# Minibinder mutants against the Selenomonas PTS system fructose IIA component

The target is the PTS system fructose IIA component from Selenomonas.

Target sequence: MFAIIVGTHGRLAEELLSSVEMIFGEVQNTAAVTFLPGEGPADITAKYEAVLEKLDTSGGVLFLVDIFGGTPYNAACRIVINNEQYGIVTGVSMPMLVDMANTQALDEGTDIRALMEKAASVGQKGIRLFHASAVNS

Starting minibinder sequence: SYRERLTKEVRRLKRLIRDLNEKIMYPTSSDAGHERNIALHKKAVKKFLPLNKELKRVNREYYRRTGIIPAGAR

Here is the predicted structure of the unmutated complex.
Amino acid sequence: MFAIIVGTHGRLAEELLSSVEMIFGEVQNTAAVTFLPGEGPADITAKYEAVLEKLDTSGGVLFLVDIFGGTPYNAACRIVINNEQYGIVTGVSMPMLVDMANTQALDEGTDIRALMEKAASVGQKGIRLFHASAVNS
Amino acid sequence: SYRERLTKEVRRLKRLIRDLNEKIMYPTSSDAGHERNIALHKKAVKKFLPLNKELKRVNREYYRRTGIIPAGAR
Repeated sequence: MFAIIVGTHGRLAEELLSSVEMIFGEVQNTAAVTFLPGEGPADITAKYEAVLEKLDTSGGVLFLVDIFGGTPYNAACRIVINNEQYGIVTGVSMPMLVDMANTQALDEGTDIRALMEKAASVGQKGIRLFHASAVNS
Repeated sequence: SYRERLTKEVRRLKRLIRDLNEKIMYPTSSDAGHERNIALHKKAVKKFLPLNKELKRVNREYYRRTGIIPAGAR
């Protein structure tokens, strides 16, 4: 079973997990990490390291972060660069997180690169457009 | 055998969980049963997790005794 770490500016990671539990139920081997006002890179790095000690990382670790190039992303990069079983996907969303929770629960495969591609694909496909012009032929 | 029966039930639950996740993630226009699908999915996952853990334990013991990698253990 791979681990999931959601890392975001503010408390978004906590709220995303709370919302996912409304749909999926209890999510296992997953942690929310916040980057709060007044914190620096060392603070979120310490939070990532603390959750990595508690999670089962033997199946790999997937970091789901909010914004490419932000502090949650950069702190995760420093950890991920040292482990081929770890990966990062940006632009975390409800569709992405729900699907990764389901994939984790099924506990199928440990290829982190395939998981990253799946998360990215589901996140993109979960974005839909609607405008009134779509209703009329 | 016990291992074979356990394998079959775990596969059945995996298929069920996948199907329910698809319905939850991408509901059809007429699916008034969205909350029912969420409840069914939660129940299936709760049943699946201990069975899958047990299957992994049983497959490790089988490999330790026989040297054979069980089908579906990958």

All structures and binding effects described here are computed rather than measured.

## 1. Positions 18, 21, 48 and 56

This mutant of the starting binder has asparagine in place of Arg18, histidine in place of Asn21, aspartate in place of Phe48 and tyrosine in place of Lys56. It is predicted to be the weaker binder. Neither design is placed reliably on the target, so contacts offer no explanation. The start remains the parent sequence, the best design so far.

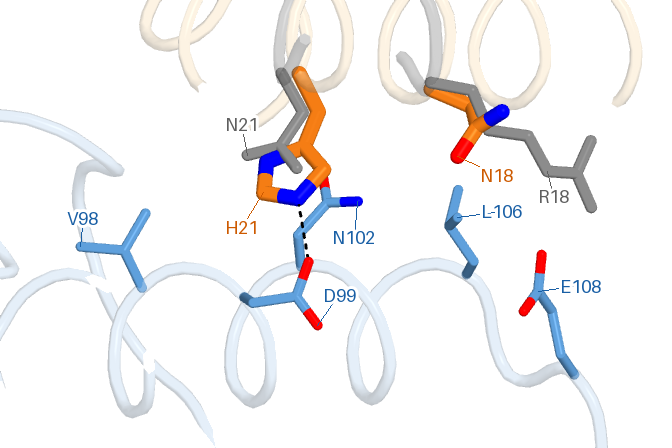
Binder His21 and Asn18 (orange) replace Asn21 and Arg18 (gray), with target Val98, Asp99, Asn102, Leu106 and Glu108 in blue. The close-ups each come from a single predicted structure, whose polar contacts are dashed; the text counts only contacts that most of the models share.

## 2. Positions 15, 21, 41 and 45

Lysine in place of Arg15, histidine in place of Asn21, glutamine in place of His41 and isoleucine in place of Val45 are together predicted to be roughly binding-neutral. The binder still has no well-defined position on the target, and the parent sequence stays.

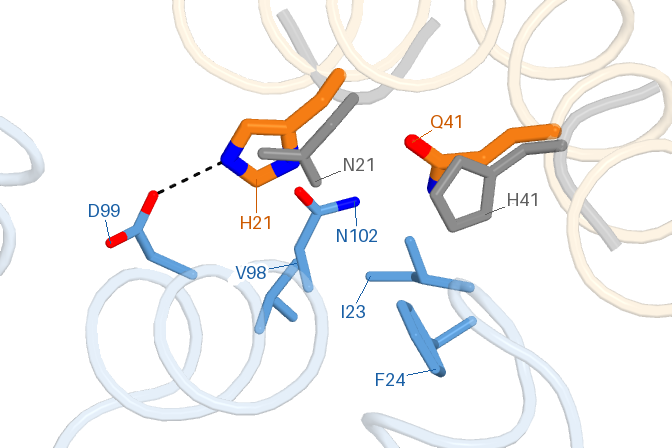
Binder mutations to His21 and Gln41, with target Ile23, Phe24, Val98, Asp99 and Asn102.

## 3. Positions 14, 17, 21 and 48

For the binder carrying asparagine in place of Lys14, threonine in place of Ile17, tyrosine in place of Asn21 and aspartate in place of Phe48, modelled association is disfavored relative to the parent sequence. The complex is too uncertain to show why, and the mutations are dropped.

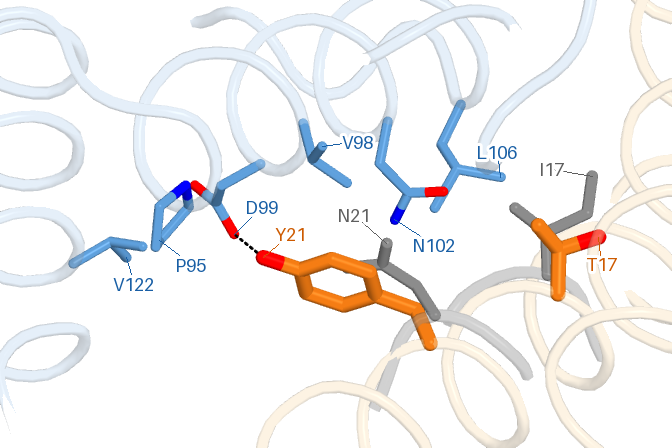
Binder mutations to Tyr21 and Thr17, with target Pro95, Val98, Asp99, Asn102 and Leu106.

## 4. Position 21

Histidine in place of Asn21, on its own, has a favorable predicted effect on binding. The binder now takes up a defined position, with His21 in helix 1 resting against target Val98, Asp99 and Asn102 and hydrogen bonding to Asp99. A compact ring that both packs and donates a hydrogen bond plausibly suits this partly polar patch.

Mutants 1 and 2 contain the same histidine, so their other mutations apparently cancel its benefit. This mutant becomes the parent sequence.

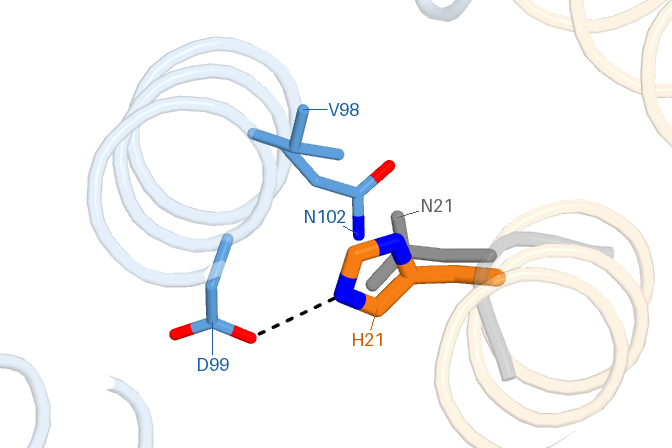
Histidine in place of binder Asn21, with target Val98, Asp99 and Asn102.

## 5. Positions 18, 21, 48 and 49

This mutant takes glutamate in place of Arg18, serine in place of His21, tyrosine in place of Phe48 and glycine in place of Leu49. It is predicted to bind far more weakly, loses its defined placement and is discarded.

In the parent sequence, Arg18 forms a salt bridge with target Glu108, Phe48 lies against target Leu106, and Leu49 meets target Gln28 and Ala105. Reversing the charge, removing the His21 ring and putting flexible glycine into helix 2 could all contribute.

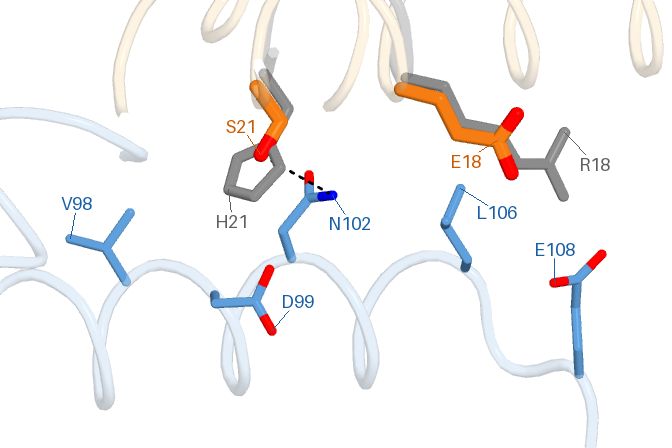
Binder mutations to Ser21 and Glu18, with target Val98, Asp99, Asn102, Leu106 and Glu108.

## 6. Positions 18, 42, 52 and 56

Methionine in place of Arg18, histidine in place of Lys42, valine in place of Asn52 and tyrosine in place of Lys56 amount to a large predicted loss for binding. No reliable complex remains, and the parent sequence is kept.

The replaced Arg18 and Lys56 pair with target Glu108 and Asp107, respectively, while Lys42 lies along target Met22 to Gly25 and hydrogen bonds to the Met22 backbone. Losing positive charge opposite the acidic loop is a likely cause, though no mutation is isolated.

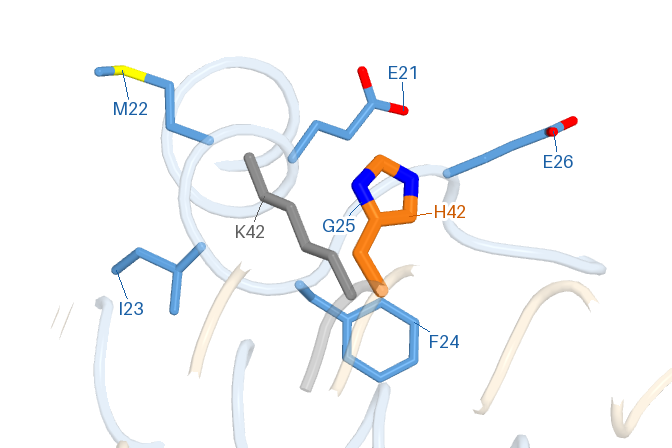
Histidine in place of binder Lys42, with target Glu21 through Glu26.

## 7. Position 41

With tyrosine in place of His41, computed association is on par with the parent sequence. Either ring at this helix 2 position contacts target Phe24 and hydrogen bonds to target Asn102. Tyrosine also reaches target Ile23, but binder Lys42 gives up Ile23 and its bond to the target Met22 backbone, and binder Lys14 loses a salt bridge to target Glu108. These changes may offset one another, and the mutation is not adopted here.

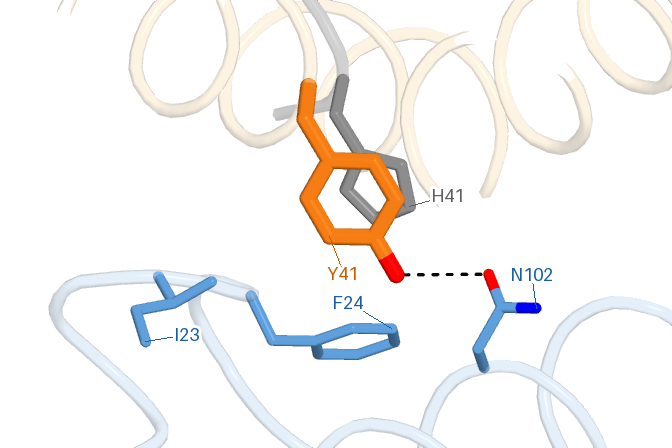
Tyrosine in place of binder His41, with target Ile23, Phe24 and Asn102.

## 8. Position 21

Arginine in place of His21 has an unfavorable predicted effect on binding, and the binder's placement becomes uncertain. Although arginine could in principle pair with target Asp99, its long, flexible chain seems a poor substitute for a ring seated against target Val98, Asp99 and Asn102. His21 stays.

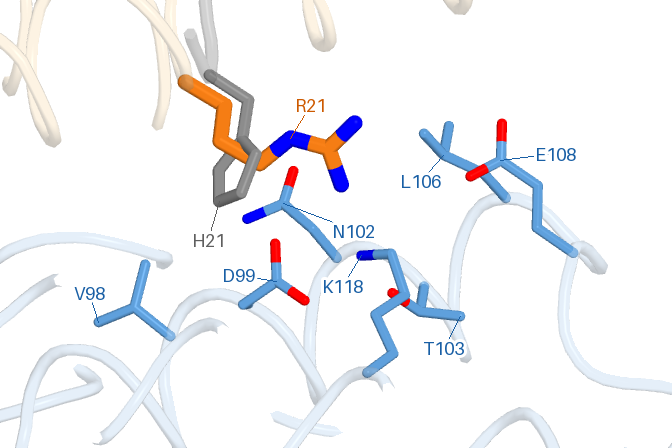
Arginine in place of binder His21, with target residues including Val98, Asp99, Asn102 and Glu108.

## 9. Positions 35, 41, 49 and 69

This mutant combines aspartate in place of Glu35, tyrosine in place of His41, phenylalanine in place of Leu49 and glycine in place of Ile69. It is predicted to be the stronger binder and becomes the parent sequence.

Phe49 in helix 2 keeps leucine's contacts with target Gln28 and Ala105 and adds target Phe24, while binder Phe48 gains contact with Ala105. Tyr41 repeats the trade seen in mutant 7, and positions 35 and 69 have no lasting target contact. The larger aromatic side chain at 49 is a plausible contributor, but it is not tested alone.

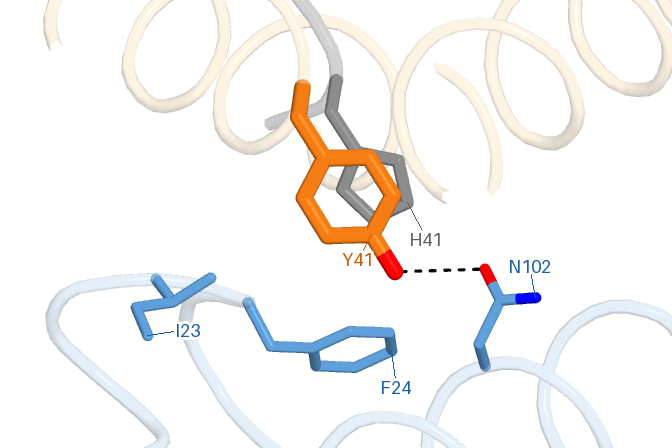
Tyrosine in place of binder His41, shown with target Ile23, Phe24 and Asn102.

## 10. Positions 7, 15, 49 and 71

Isoleucine in place of Thr7, lysine in place of Arg15, arginine in place of Phe49 and arginine in place of Ala71 are a large computed loss for binding, and none is kept.

Of these positions, only 49 steadily touches the target. Arginine there retains target Gln28 and hydrogen bonds to the target Glu26 backbone, but leaves target Phe24 and Ala105. Binder His21, Tyr41 and Val45 also lose packing against target Asp99, Ile23 and Phe24, respectively. New contacts from binder Lys42 and Asn52 apparently fail to compensate.

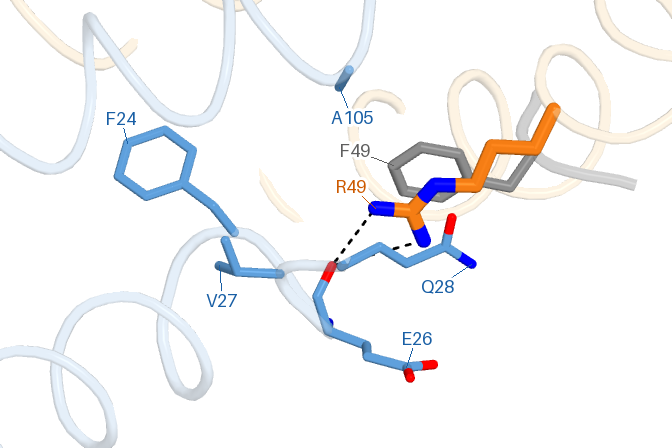
Arginine in place of binder Phe49, with target Phe24, Glu26, Val27, Gln28 and Ala105.

## 11. Position 41

For the binder carrying leucine in place of Tyr41, predicted association is disfavored relative to the parent sequence. Leucine still covers target Ile23 and Phe24 but cannot hydrogen bond to target Asn102. Elsewhere, binder Phe48 leaves target Leu106 and binder Phe49 picks up target Glu26. Since histidine and tyrosine perform alike, position 41 appears to need a ring with a polar group. Tyr41 stays.

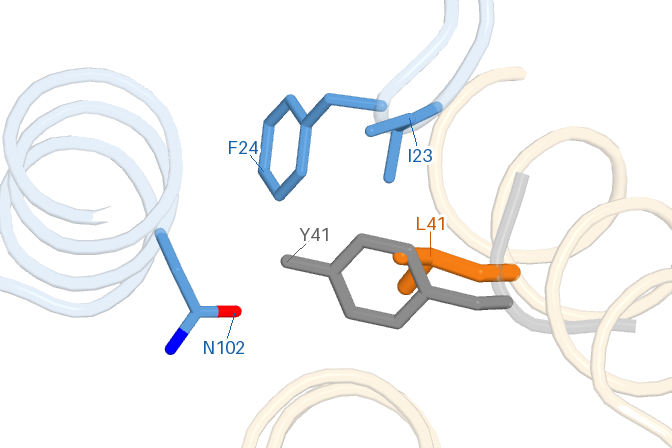
Leucine in place of binder Tyr41, with target Ile23, Phe24 and Asn102.

## 12. Positions 63 and 73

Arginine in place of Tyr63 and arginine in place of Ala73 have a favorable modelled effect on binding, and both enter the parent sequence. Neither position, in helix 2 and the terminal loop respectively, holds a target contact before or after, so contacts do not explain the gain. Long-range attraction to acidic target residues is one possibility.

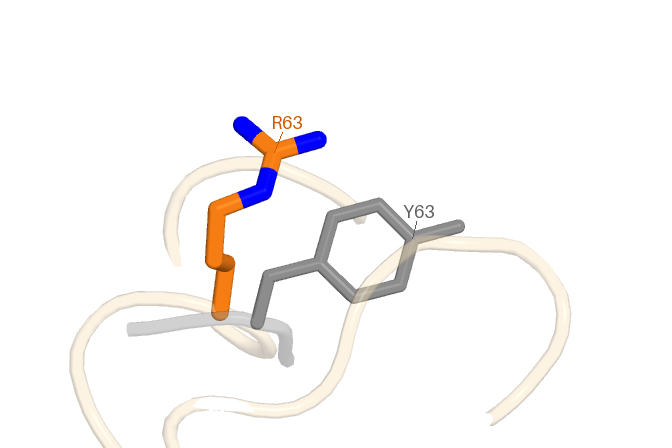
Arginine in place of binder Tyr63, with no target residue near enough to draw.

## 13. Positions 48 and 61

Built with valine in place of Phe48 and alanine in place of Glu61, this mutant is predicted to bind more strongly and becomes the parent sequence.

Phe48 in helix 2 lies against target Ala105 and Leu106, whereas valine only grazes Ala105. Position 61 stays off the interface. Meanwhile, binder Lys14 gains a hydrogen bond to the target Leu106 backbone, Lys42 regains target Ile23, and Phe49 reaches target Met1. Less bulk at 48 may let the helices settle more snugly, although the two mutations are not separated.

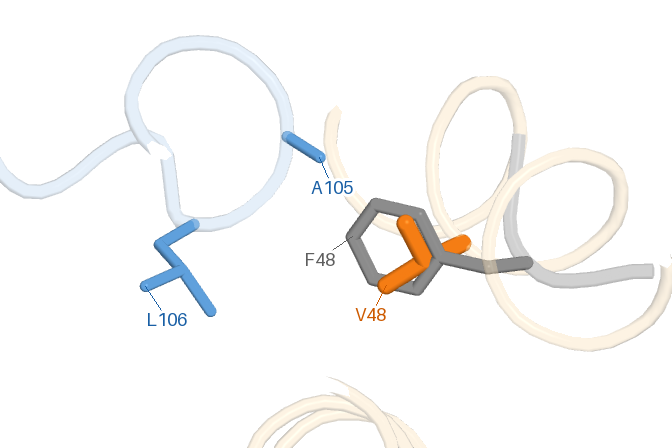
Valine in place of binder Phe48, with target Ala105 and Leu106.

## 14. Position 49

Arginine in place of Phe49, alone this time, is a large predicted loss for binding. Arginine again touches target Gln28 and bonds to the target Glu26 backbone, but abandons target Met1, Phe24 and Ala105. Binder Asn52 also loses its hydrogen bond to the Ala105 backbone.

Hydrogen bonds gained by binder His21 and Lys42 do not make up the difference. This largely nonpolar patch seems to prefer a hydrophobic ring to a charged chain, and Phe49 stays.

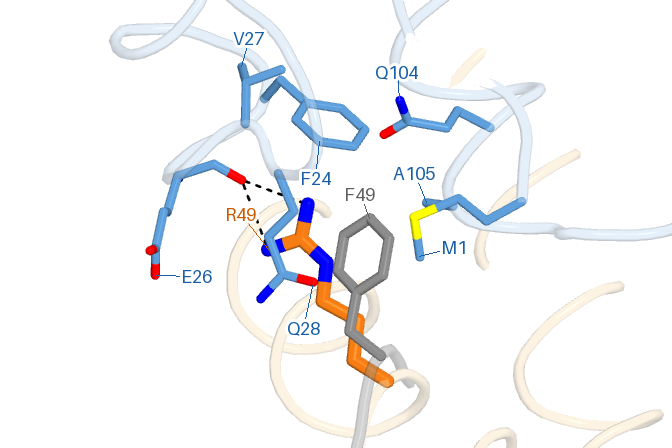
Arginine in place of binder Phe49, with target Met1, Phe24, Glu26, Gln28 and Ala105.

## 15. Positions 19, 49, 69 and 71

With serine in place of Asp19, leucine in place of Phe49, isoleucine in place of Gly69 and serine in place of Ala71, modelled association is disfavored, so the parent sequence stands. Leu49 keeps target Gln28 and Ala105 but falls short of target Met1 and Phe24. The other mutated positions make no persistent contact, so reduced packing at 49 is a reasonable but unproven explanation.

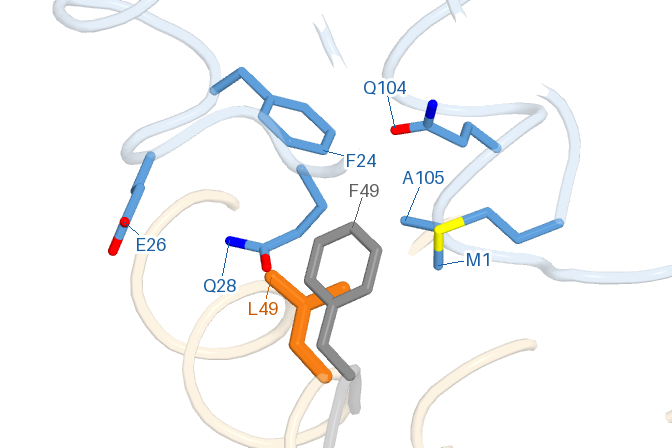
Leucine in place of binder Phe49, with target Met1, Phe24, Glu26, Gln28 and Ala105.

## 16. Positions 41 and 49

Histidine in place of Tyr41 and leucine in place of Phe49 have an unfavorable computed effect on binding and are not kept. Position 41 loses target Ile23, position 49 loses target Met1 and Phe24, and binder Asn52 loses its bond to target Ala105, although binder His21 and Lys42 gain hydrogen bonds. Because the exchange at 41 is about neutral in mutant 7, leucine at 49 is the likelier cause.

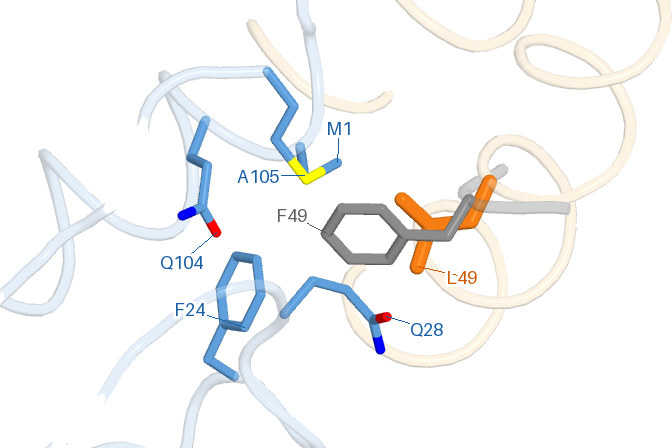
Leucine in place of binder Phe49, with target Met1, Phe24, Gln28, Gln104 and Ala105.

## 17. Positions 49 and 56

This mutant pairs leucine in place of Phe49 with isoleucine in place of Lys56. It is predicted to be much the weaker binder and is discarded. Besides the reduced packing at 49, the salt bridge from Lys56 in helix 2 to target Asp107 disappears, as does the bond from binder Asn52 to target Ala105. The drop exceeds those of mutants 15 and 16, which also carry Leu49, suggesting that the charge pair matters.

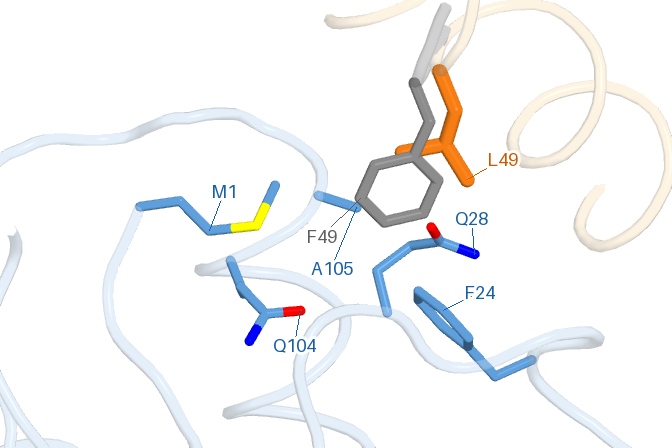
The binder mutation to Leu49, with target Met1, Phe24, Gln28, Gln104 and Ala105.

## 18. Position 45

Isoleucine in place of Val45 is predicted to be essentially binding-neutral. Both branched, nonpolar side chains reach from helix 2 to target Phe24, and the extra carbon finds no new partner. The parent sequence keeps valine.

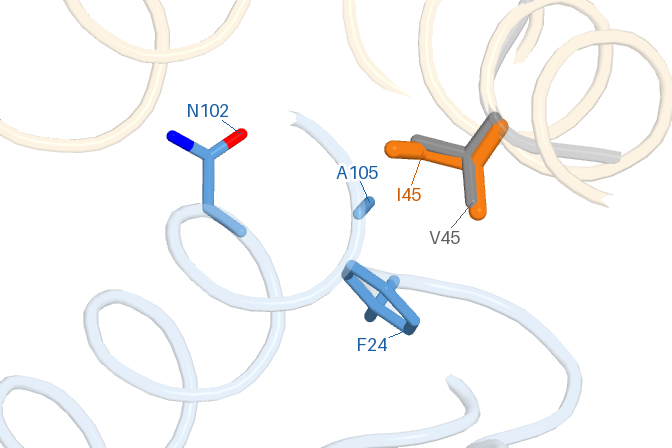
Isoleucine in place of binder Val45, with target Phe24, Asn102 and Ala105.

## 19. Positions 26 and 38

For the binder carrying leucine in place of Tyr26 and valine in place of Ile38, predicted association is disfavored relative to the parent sequence. Loop position 26 loses its glancing contact with target Val122, while Val38 in helix 2 still meets target Ile23. Binder Asn52 shifts its hydrogen bond from the target Ala105 backbone to target Asp107. The smaller side chains may pack less fully, but either mutation could be responsible, and neither is kept.

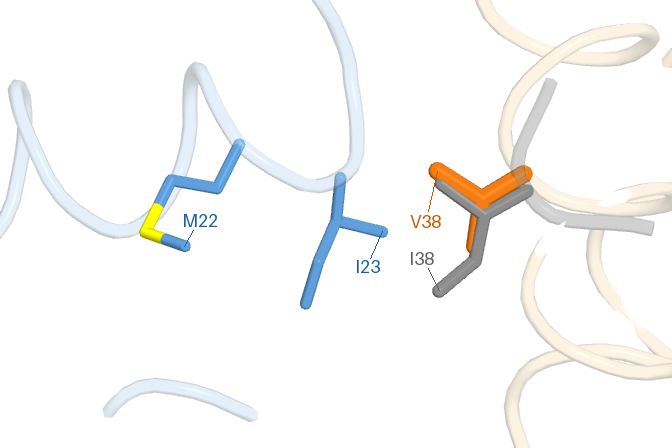
Valine in place of binder Ile38, with target Met22 and Ile23.

## Final design and what the predictions favor

Mutant 13 is the best overall, with a confidently modelled interface and far better predicted binding than the start. It carries forward His21, Asp35, Tyr41, Val48, Phe49, Ala61, Arg63, Gly69 and Arg73.

Final sequence: SYRERLTKEVRRLKRLIRDLHEKIMYPTSSDAGHDRNIALYKKAVKKVFPLNKELKRVNRAYRRRTGIGPAGRR

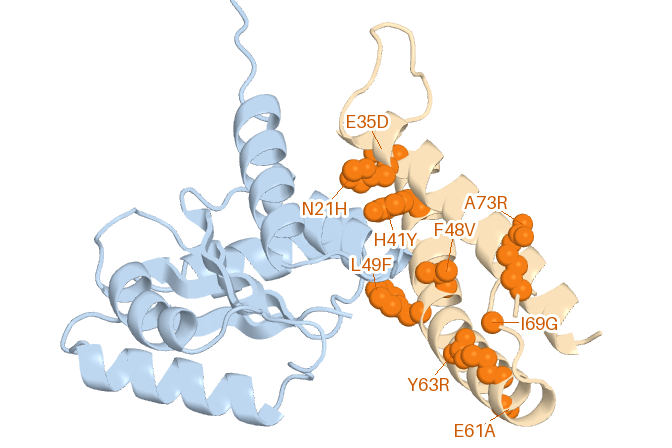
The whole final complex, with the target pale blue, the binder pale orange and side chains that differ from the start as orange spheres.

In binder helix 1, the predictions favor histidine at 21, facing target Asp99 and Asn102, over asparagine or arginine. It is flanked by nonpolar Ile17, on target Leu106, and Met25, on target Pro95 and Val98, though neither is tested alone.

In helix 2, they favor hydrophobic cover for target Ile23 and Phe24. This comes from phenylalanine at 49, which also reaches target Met1, Gln28 and Ala105, from valine or isoleucine at 45, and from tyrosine or histidine at 41, either of which hydrogen bonds to target Asn102. Binder Ile38 and Lys42 complete the patch, and position 48 does not need a large ring.

Positive charge appears to suit the target's acidic loop, with binder Arg18 opposite target Glu108 and binder Lys56 opposite target Asp107. Nearby, binder Lys14 and Asn52 hydrogen bond to the target backbone.

The predictions argue most clearly against arginine at 49 or 21 and leucine at 41. On the less direct evidence of combined mutations, they also disfavor leucine at 49, aspartate at 48 and removing the positive charge at 18 or 56.